Engineer: How can a helical minibinder cover a site that mixes exposed leucine, tryptophan and proline with charges of both signs? The target is an MmcQ/YjbR family DNA-binding protein from Phenylobacterium sp., or possibly one domain of it.

Target sequence: MKVRFCNDGSSRMVSADDFRQMALSLPRAVEKQVLGSQEFRIRDKASATVGWPEPGWAVVRLTPKDQAAFMGKSPALSPEPGGRGRRGVTRVRLAGLDAGLMAPLVQAAWRLVHDASQARA

Starting binder sequence: DRRIMEAFKKMSAKELFAALISLLEELKKAEGNPKEEARLIRLIRFAARLAQEKDPDVYEAFWRIAQQ

This is the structural model for those sequences.
């Protein structure tokens, strides 16, 4: 049960540190700082970034199908402008993201990039 | 930096790309100077967001370079 509340007993929105810890818990994930943001990579391919475009935001790579499915569950998600958004790159407003959606979201981004890197490994 | 940001708003996507590349070079030179690094990162982030609004393909090209 993930309902181990924070030690202070509050039920909090997703923080940047919560996102970071989840992203780094996944196999082969490594962190790289890019222009003041933290990017998470699997075999040198970016799956997600926290702190972009602003503090309190993140970006995740999803398939267009997963993007649509997650957007149907939360208004905190929106496509990036242009072709990146059409290809599934998705902005996340962390303050509005339900805590129960964070892990599936990060895992979906990890899986996309992990599967792509396995095709060339 | 307000004047620089106002100038960015008037630039085309191609001009913003050239400015962004120049700012990345300045950022490399600023290594070891946290105040200057922070200032340059703010300018780069502002210009990159403008570039994304004007031409997402130019933004994507820049981001690939920045990730290296």
């Amino acid at each position: 049960m993930k309902v181990r509340f924070c030690n202070d007993g509050s039920s909090r929105m997703v923080s940047a540190d919560d996102f970071r810890q989840m992203a780094l818990s996944l196999p082969r994930a490594v962190e790289k700082q890019v222009l003041g943001s933290q990017e998470f990579r699997i075999r040198d391919k970016a799956s997600a970034t926290v702190g972009w475009p602003e503090p309190g935001w993140a970006v995740v790579r999803l398939t267009p199908k997963d993007q649509a499915a997650f957007m149907g569950k939360s208004p905190a998600l929106s496509p990036e402008p242009g072709g990146r958004g059409r290809r599934g790159v998705t902005r996340v407003r962390l303050a509005g993201l339900d805590a129960g959606l964070m892990a599936p979201l990060v895992q979906a981004a990890w899986r996309l990039v992990h599967d792509a890197s396995q095709a060339r490994a | 930096d307000r004047r620089i940001m106002e100038a960015f708003k008037k630039m085309s996507a191609k001009e913003l790309f050239a400015a962004l590349i120049s700012l990345l070079e300045e950022l490399k030179k600023a290594e070891g100077n946290p105040k200057e690094e922070a200032r340059l990162i703010r300018l780069i982030r502002f210009a990159a967001r403008l570039a994304q609004e004007k031409d997402p393909d130019v933004y994507e090209a820049f981001w690939r370079i920045a990730q290296q």

Analyst: It has to shield the nonpolar groups from water while leaving buried polar atoms with partners. The binder starts with helices 3 and 4 facing target loops that carry L35, W52, P53 and P81, near charged residues such as E39, E80, R84, R87 and R91. All structures and outcomes here are computed, not measured: each change in binding is a structure prediction model's assessment of that variant's interface.

Engineer: What does E60Y do in the binder's helix 4?

Analyst: It underperforms the starting design in silico. Binder E60 rests against target R84 and forms a salt bridge with R87. Tyrosine keeps the R84 contact but has no charge to pair with R87, and binder Y59 also loses touch with R84. Losing the charge pair is the likely cost, so the starting sequence remains the working design.

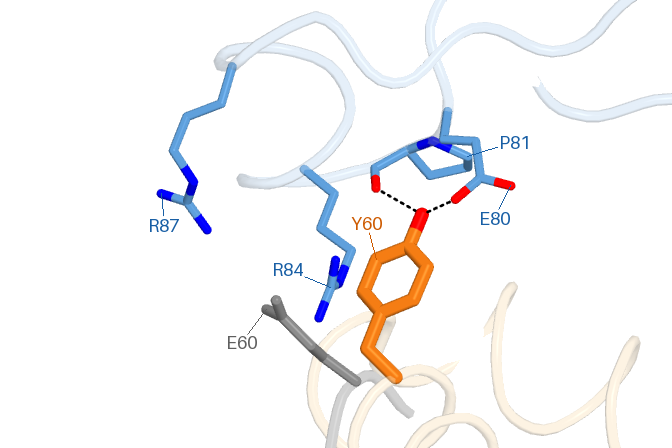
E60Y near target E80, P81, R84 and R87, with the old side chain gray, the new one orange and target residues blue. Dashes in these pictures mark polar contacts in a single prediction; the text counts only contacts that most of the models share.

Engineer: How about I41S, in helix 3?

Analyst: That design is a far poorer predicted binder. Binder I41 lies against target L35, and a small polar serine offers little to cover a leucine. The model cannot place this variant with confidence, so the loss of hydrophobic cover is only an inference.

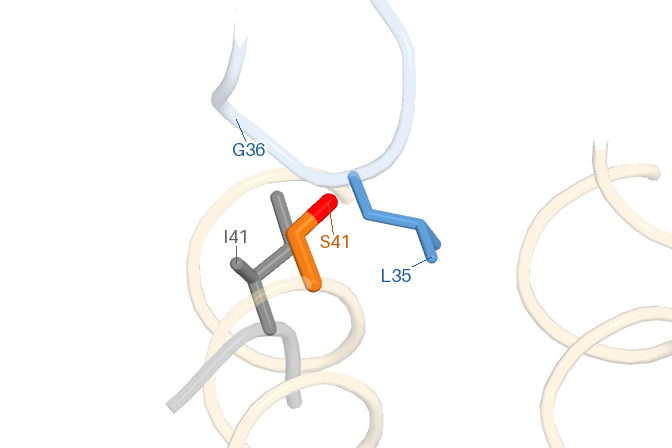
I41S with target L35 and G36.

Engineer: And Q52E, in the same helix?

Analyst: It outperforms the working design in silico. Binder Q52 hydrogen-bonds to target E80 and R91 and touches P81. Glutamate, nearly the same shape, keeps the P81 contact, gives up the E80 bond and forms a salt bridge with R91, which plausibly explains the gain.

Elsewhere, binder R49 meets target W52 but loses its salt bridge to E54. Binder A66 leaves target L35, and Q67 loses a backbone bond to target K32. Q52E is carried forward into the working design.

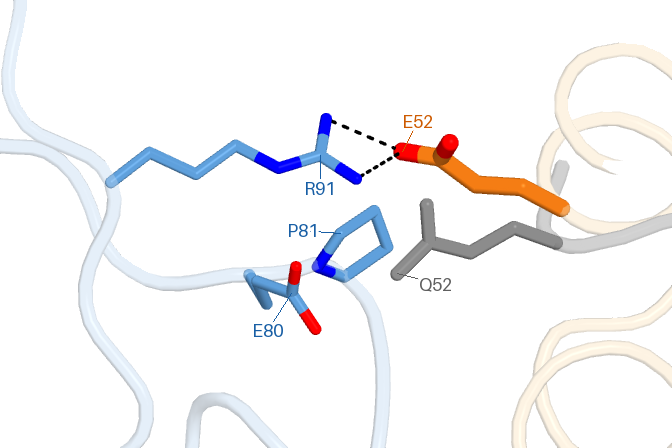
Q52E beside target E80, P81 and R91.

Engineer: What happens with Q67R, late in helix 4?

Analyst: The design underperforms in silico. Binder Q67 touches and hydrogen-bonds to target E39, with a backbone bond to R41. Arginine retains the backbone bond and makes a salt bridge with E39, but brings its positive charge near target R41 and R84. Repulsion may outweigh the new pairing, so a salt bridge has to be judged with its neighbours in view.

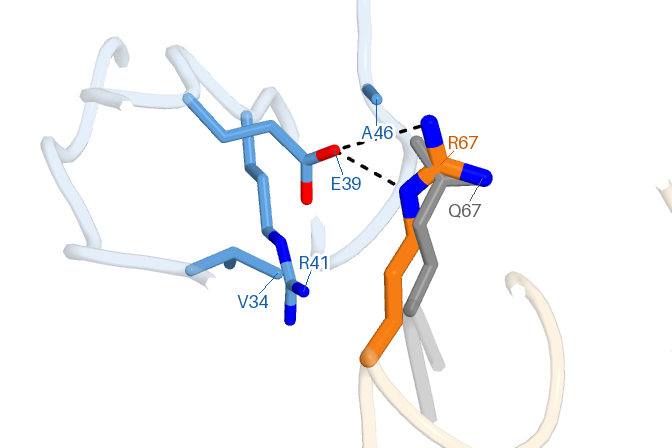
Q67R among target V34, E39, R41 and A46.

Engineer: How does I41Y compare with the working design?

Analyst: It is a poorer predicted binder. Tyrosine keeps isoleucine's contact with target L35 and also reaches G36. However, binder R45 loses a hydrogen bond to target S37, and R49 leaves W52 and P53 while regaining its salt bridge to E54. Binder A66 returns to target L35. The ring may shift how the helix sits; together with serine, it suggests that this position suits a medium-sized nonpolar side chain.

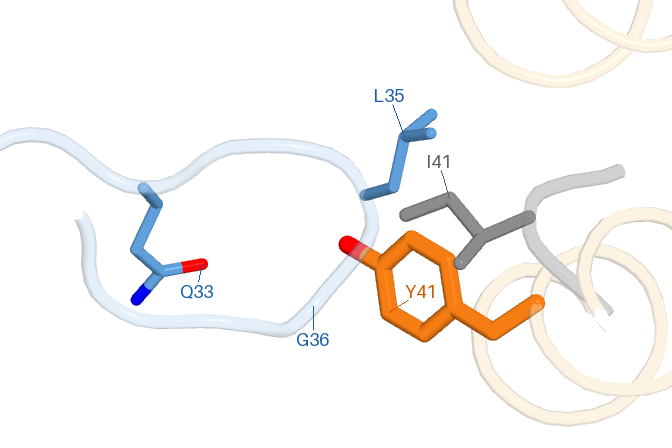
I41Y next to target Q33, L35 and G36.

Engineer: What is the result of R45K, in helix 3?

Analyst: It underperforms by a wide margin in silico. Binder R45 lies against target W52 and hydrogen-bonds to S37 and to the backbone of L35, G51 and P53. Lysine keeps the W52 contact, but of those bonds only the one to G51 survives. Binder R49 also loses target W52, and Q67 no longer rests on E39. The charge is unchanged, which points to the value of arginine's broad guanidinium group and its spread of hydrogen-bond donors.

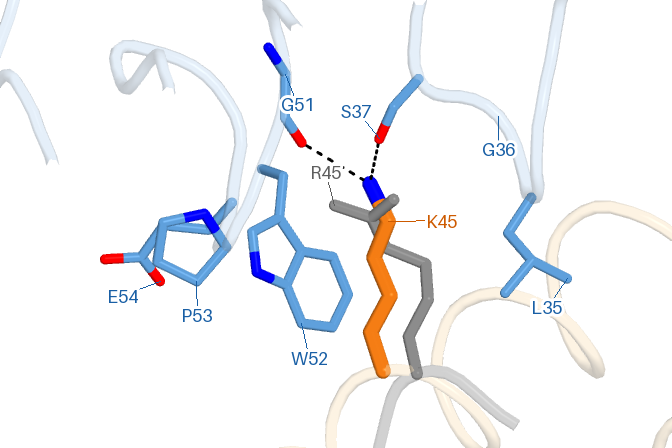
R45K with target L35, G36, S37, G51, W52, P53 and E54.

Engineer: And R49H, a turn further along?

Analyst: Histidine there makes a much poorer predicted binder. Binder R49 lies across target W52 and P53, whereas the shorter histidine makes no lasting contact with the target. Binder R45 loses its bond to target S37 as well. Arginine's reach over those rings appears to be worth having, even though it puts a positive charge near target R91.

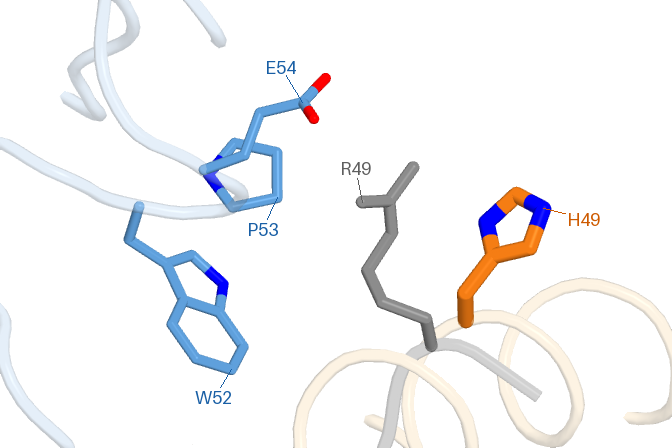
R49H near target W52, P53 and E54.

Engineer: Where does F62Y, in helix 4, leave things?

Analyst: The design heavily underperforms in silico. Binder F62 sits against target L35, but tyrosine only grazes it, and a restored salt bridge between binder R49 and target E54 does not compensate. The added hydroxyl may be hard to accommodate in these nonpolar surroundings, moving the ring off the leucine.

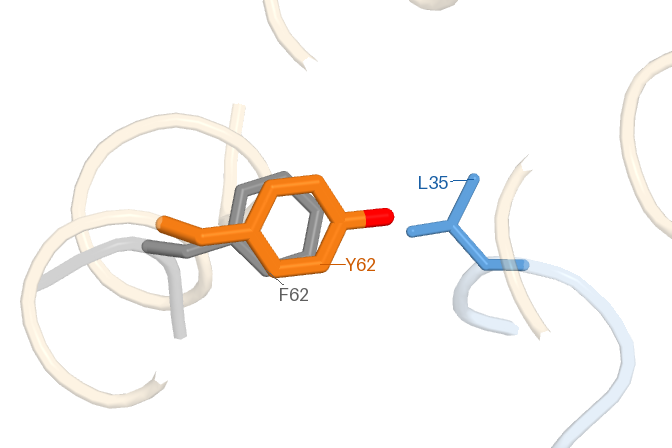
F62Y and target L35.

Engineer: What does R45S give?

Analyst: A poorer predicted binder than the working design. Serine still touches target W52 and bonds to the P53 backbone, but arginine's bonds to L35, G51 and S37 disappear. Binder R49 and Y59 stop resting on target W52, while A66 regains L35 and Q67 its backbone bond to K32. As with lysine, a thinner hydrogen-bond network is the likely cause, though the contacts do not clearly explain why serine costs less.

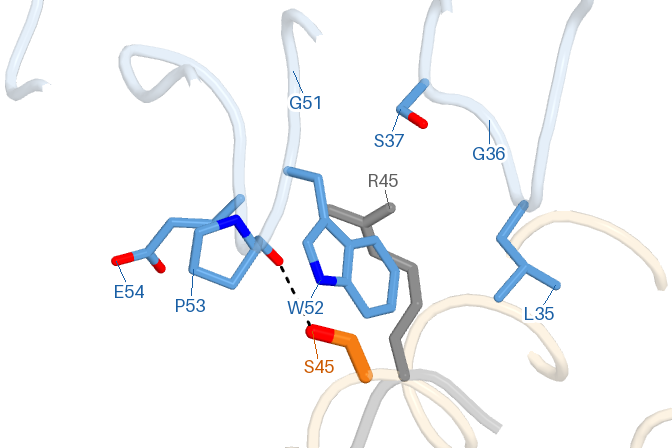
R45S amid target L35, G36, S37, G51, W52, P53 and E54.

Engineer: How does I44Y fare in helix 3?

Analyst: It underperforms in silico. Both isoleucine and tyrosine contact target L35, so the visible differences lie elsewhere. Binder R45 loses its bond to the target's P53 backbone, and Y59 its bond to W52, although R49 is no longer close to R91. The bulkier ring probably disturbs the neighbouring fit without gaining a new partner.

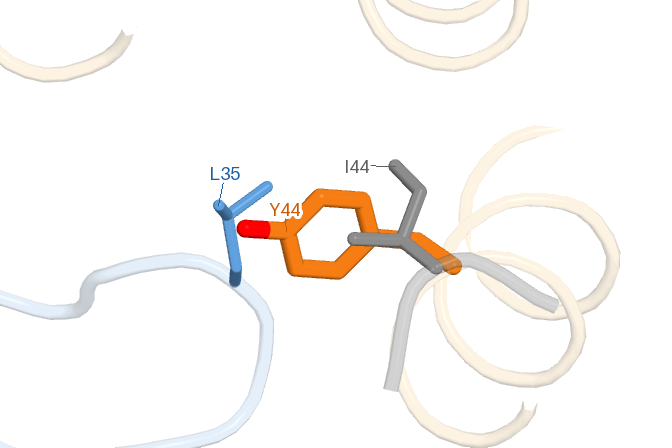
I44Y alongside target L35.

Engineer: What about Q68R, at the binder's C-terminus?

Analyst: It performs about the same in silico. Glutamine and arginine both make a backbone hydrogen bond with target K32. That bond does not appear to depend on the binder's side chain, which fits the unchanged outcome. The working design keeps Q68.

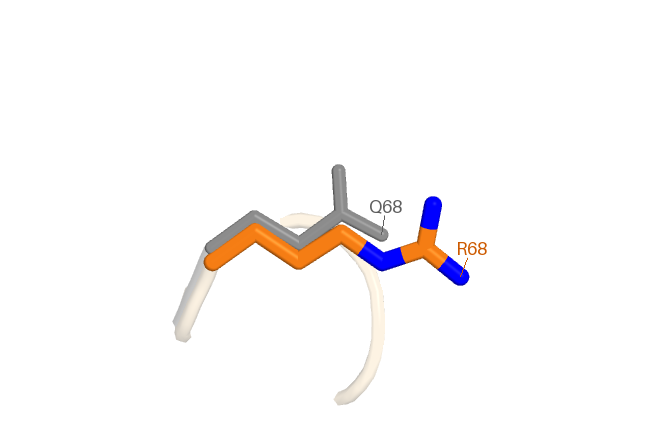
Q68R, with no target residue close enough to be drawn.

Engineer: What comes of F62A?

Analyst: That substitution yields a far poorer predicted binder. Alanine cannot maintain phenylalanine's contact with target L35. Binder Q67 also stops resting on target E39 and loses its backbone bond to R41. Both alanine and tyrosine weaken the contact with the leucine, suggesting that position 62 needs a large side chain that is also fully nonpolar.

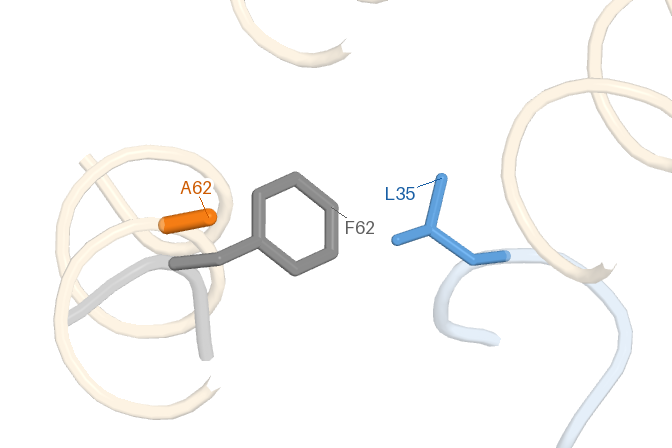
F62A with target L35.

Engineer: And Y59A, also in helix 4?

Analyst: This design is a better predicted binder. In the working design, binder Y59 hydrogen-bonds to target W52, E80 and R91 and lies against W52, E80 and R84. Alanine holds none of those contacts, and binder R49 is no longer near the positive charge of target R91.

The lost contacts do not explain the gain. Perhaps the ring crowds the interface, or its bonds fail to repay the cost of stripping water from polar groups. A well-connected residue is not necessarily a helpful one. The working design now carries Q52E+Y59A.

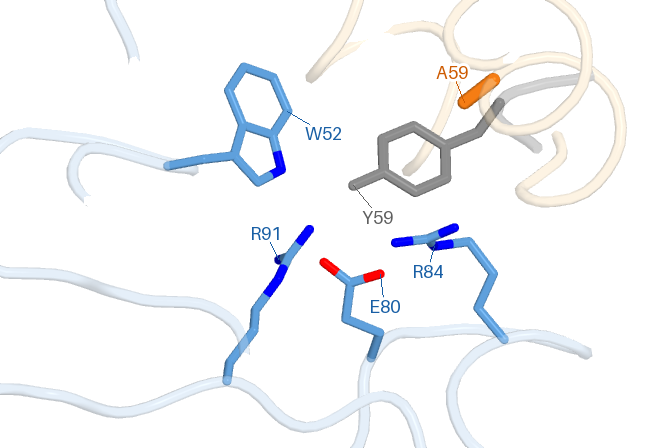
Y59A among target W52, E80, R84 and R91.

Engineer: How does E60L do on that background?

Analyst: It underperforms sharply in silico. Leucine preserves glutamate's contact with target R84 but cannot form the salt bridge to R87. Tyrosine lost the same pairing, so both results suggest that the negative charge matters beside these arginines. Their backgrounds differ, which limits any direct comparison of leucine with tyrosine.

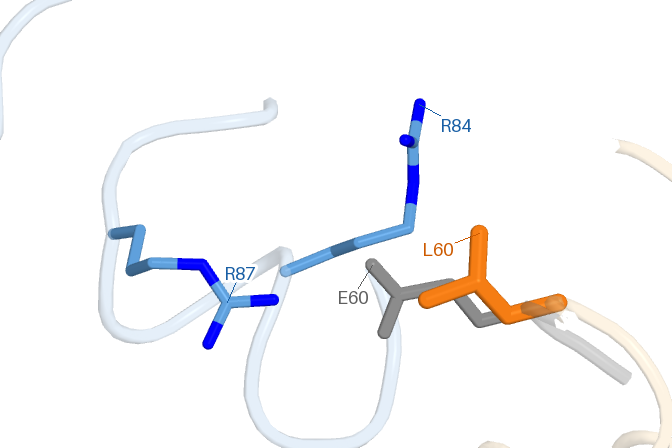
E60L beside target R84 and R87.

Engineer: What is the effect of I65V, in helix 4?

Analyst: It is neither a better nor a poorer predicted binder. Binder I65 has no persistent contact with the target, and valine has none either. Shortening this side chain by a carbon seems to leave the interface alone, and the working design retains isoleucine.

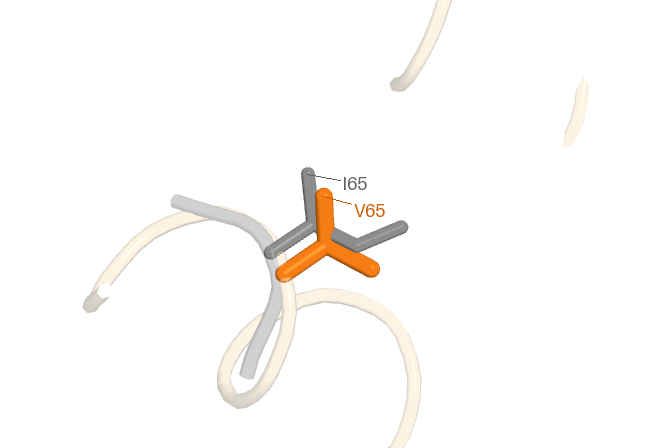
I65V, with no target residue near enough to show.

Engineer: How about P56K, early in that helix?

Analyst: The result is a much poorer predicted binder. Proline and lysine both touch target P81 and G82, so the contacts alone do not account for it. Proline's rigid ring may steady the start of the helix and fit closely against the target loop. Lysine is flexible and adds positive charge on an arginine-rich side of the site, either of which could hurt.

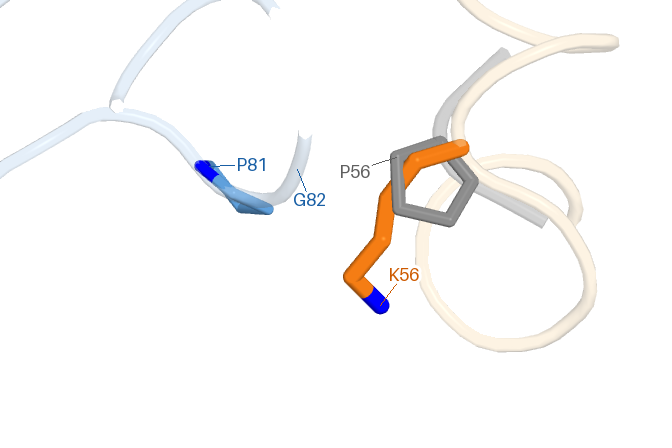
P56K at target P81 and G82.

Engineer: And A48K, in helix 3?

Analyst: It greatly underperforms the working design in silico. Binder A48 only brushes target W52, and lysine makes fuller contact with it. But binder W63 loses its own contact with W52 and picks up target V34. The long, charged side chain seems to displace a better partner for the target's tryptophan, so the working design keeps alanine.

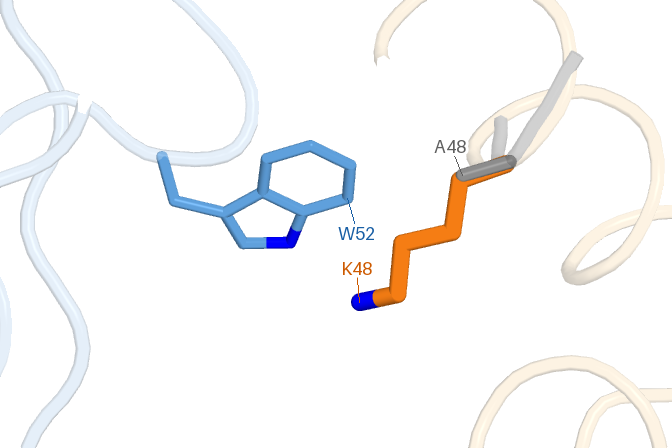
A48K next to target W52.

Engineer: Which design comes out best overall?

Analyst: Q52E+Y59A. It is a far better predicted binder than the starting design, and its interface is modelled with confidence.

Final binder sequence: DRRIMEAFKKMSAKELFAALISLLEELKKAEGNPKEEARLIRLIRFAARLAEEKDPDVAEAFWRIAQQ

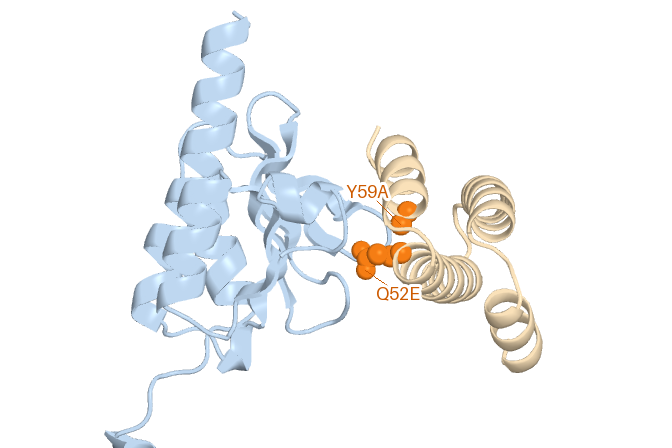
The whole final complex, with the target pale blue, the binder pale orange and the side chains that differ from the start as orange spheres.

Engineer: So what does this target want from a binder?

Analyst: The predictions favor a close nonpolar fit around target L35, supplied by binder I41, I44 and F62, with L24 and W63 also in contact. Isoleucine suits positions 41 and 44 better than tyrosine, and serine at 41 is very costly. Position 62 favors phenylalanine over either alanine or tyrosine.

Around target W52 and P53, they favor arginine at binder position 45 for its hydrogen bonds to the loop backbones, and at 49 for its reach across the rings. A small residue at 48 appears to leave room for binder W63 to meet the target's tryptophan. Position 59 does better as alanine than tyrosine, for uncertain reasons.

On the charged side, they favor glutamate at binder positions 52 and 60, paired with target R91 and R87 respectively, along with proline at 56 against target P81 and G82, and neutral glutamine at 67 beside target E39. Positions 65 and 68 tolerate the substitutions tried. The changes to avoid are removing the charge at 60, putting positive charge at 48, 56 or 67, and assuming that more bulk or more contacts will raise predicted affinity.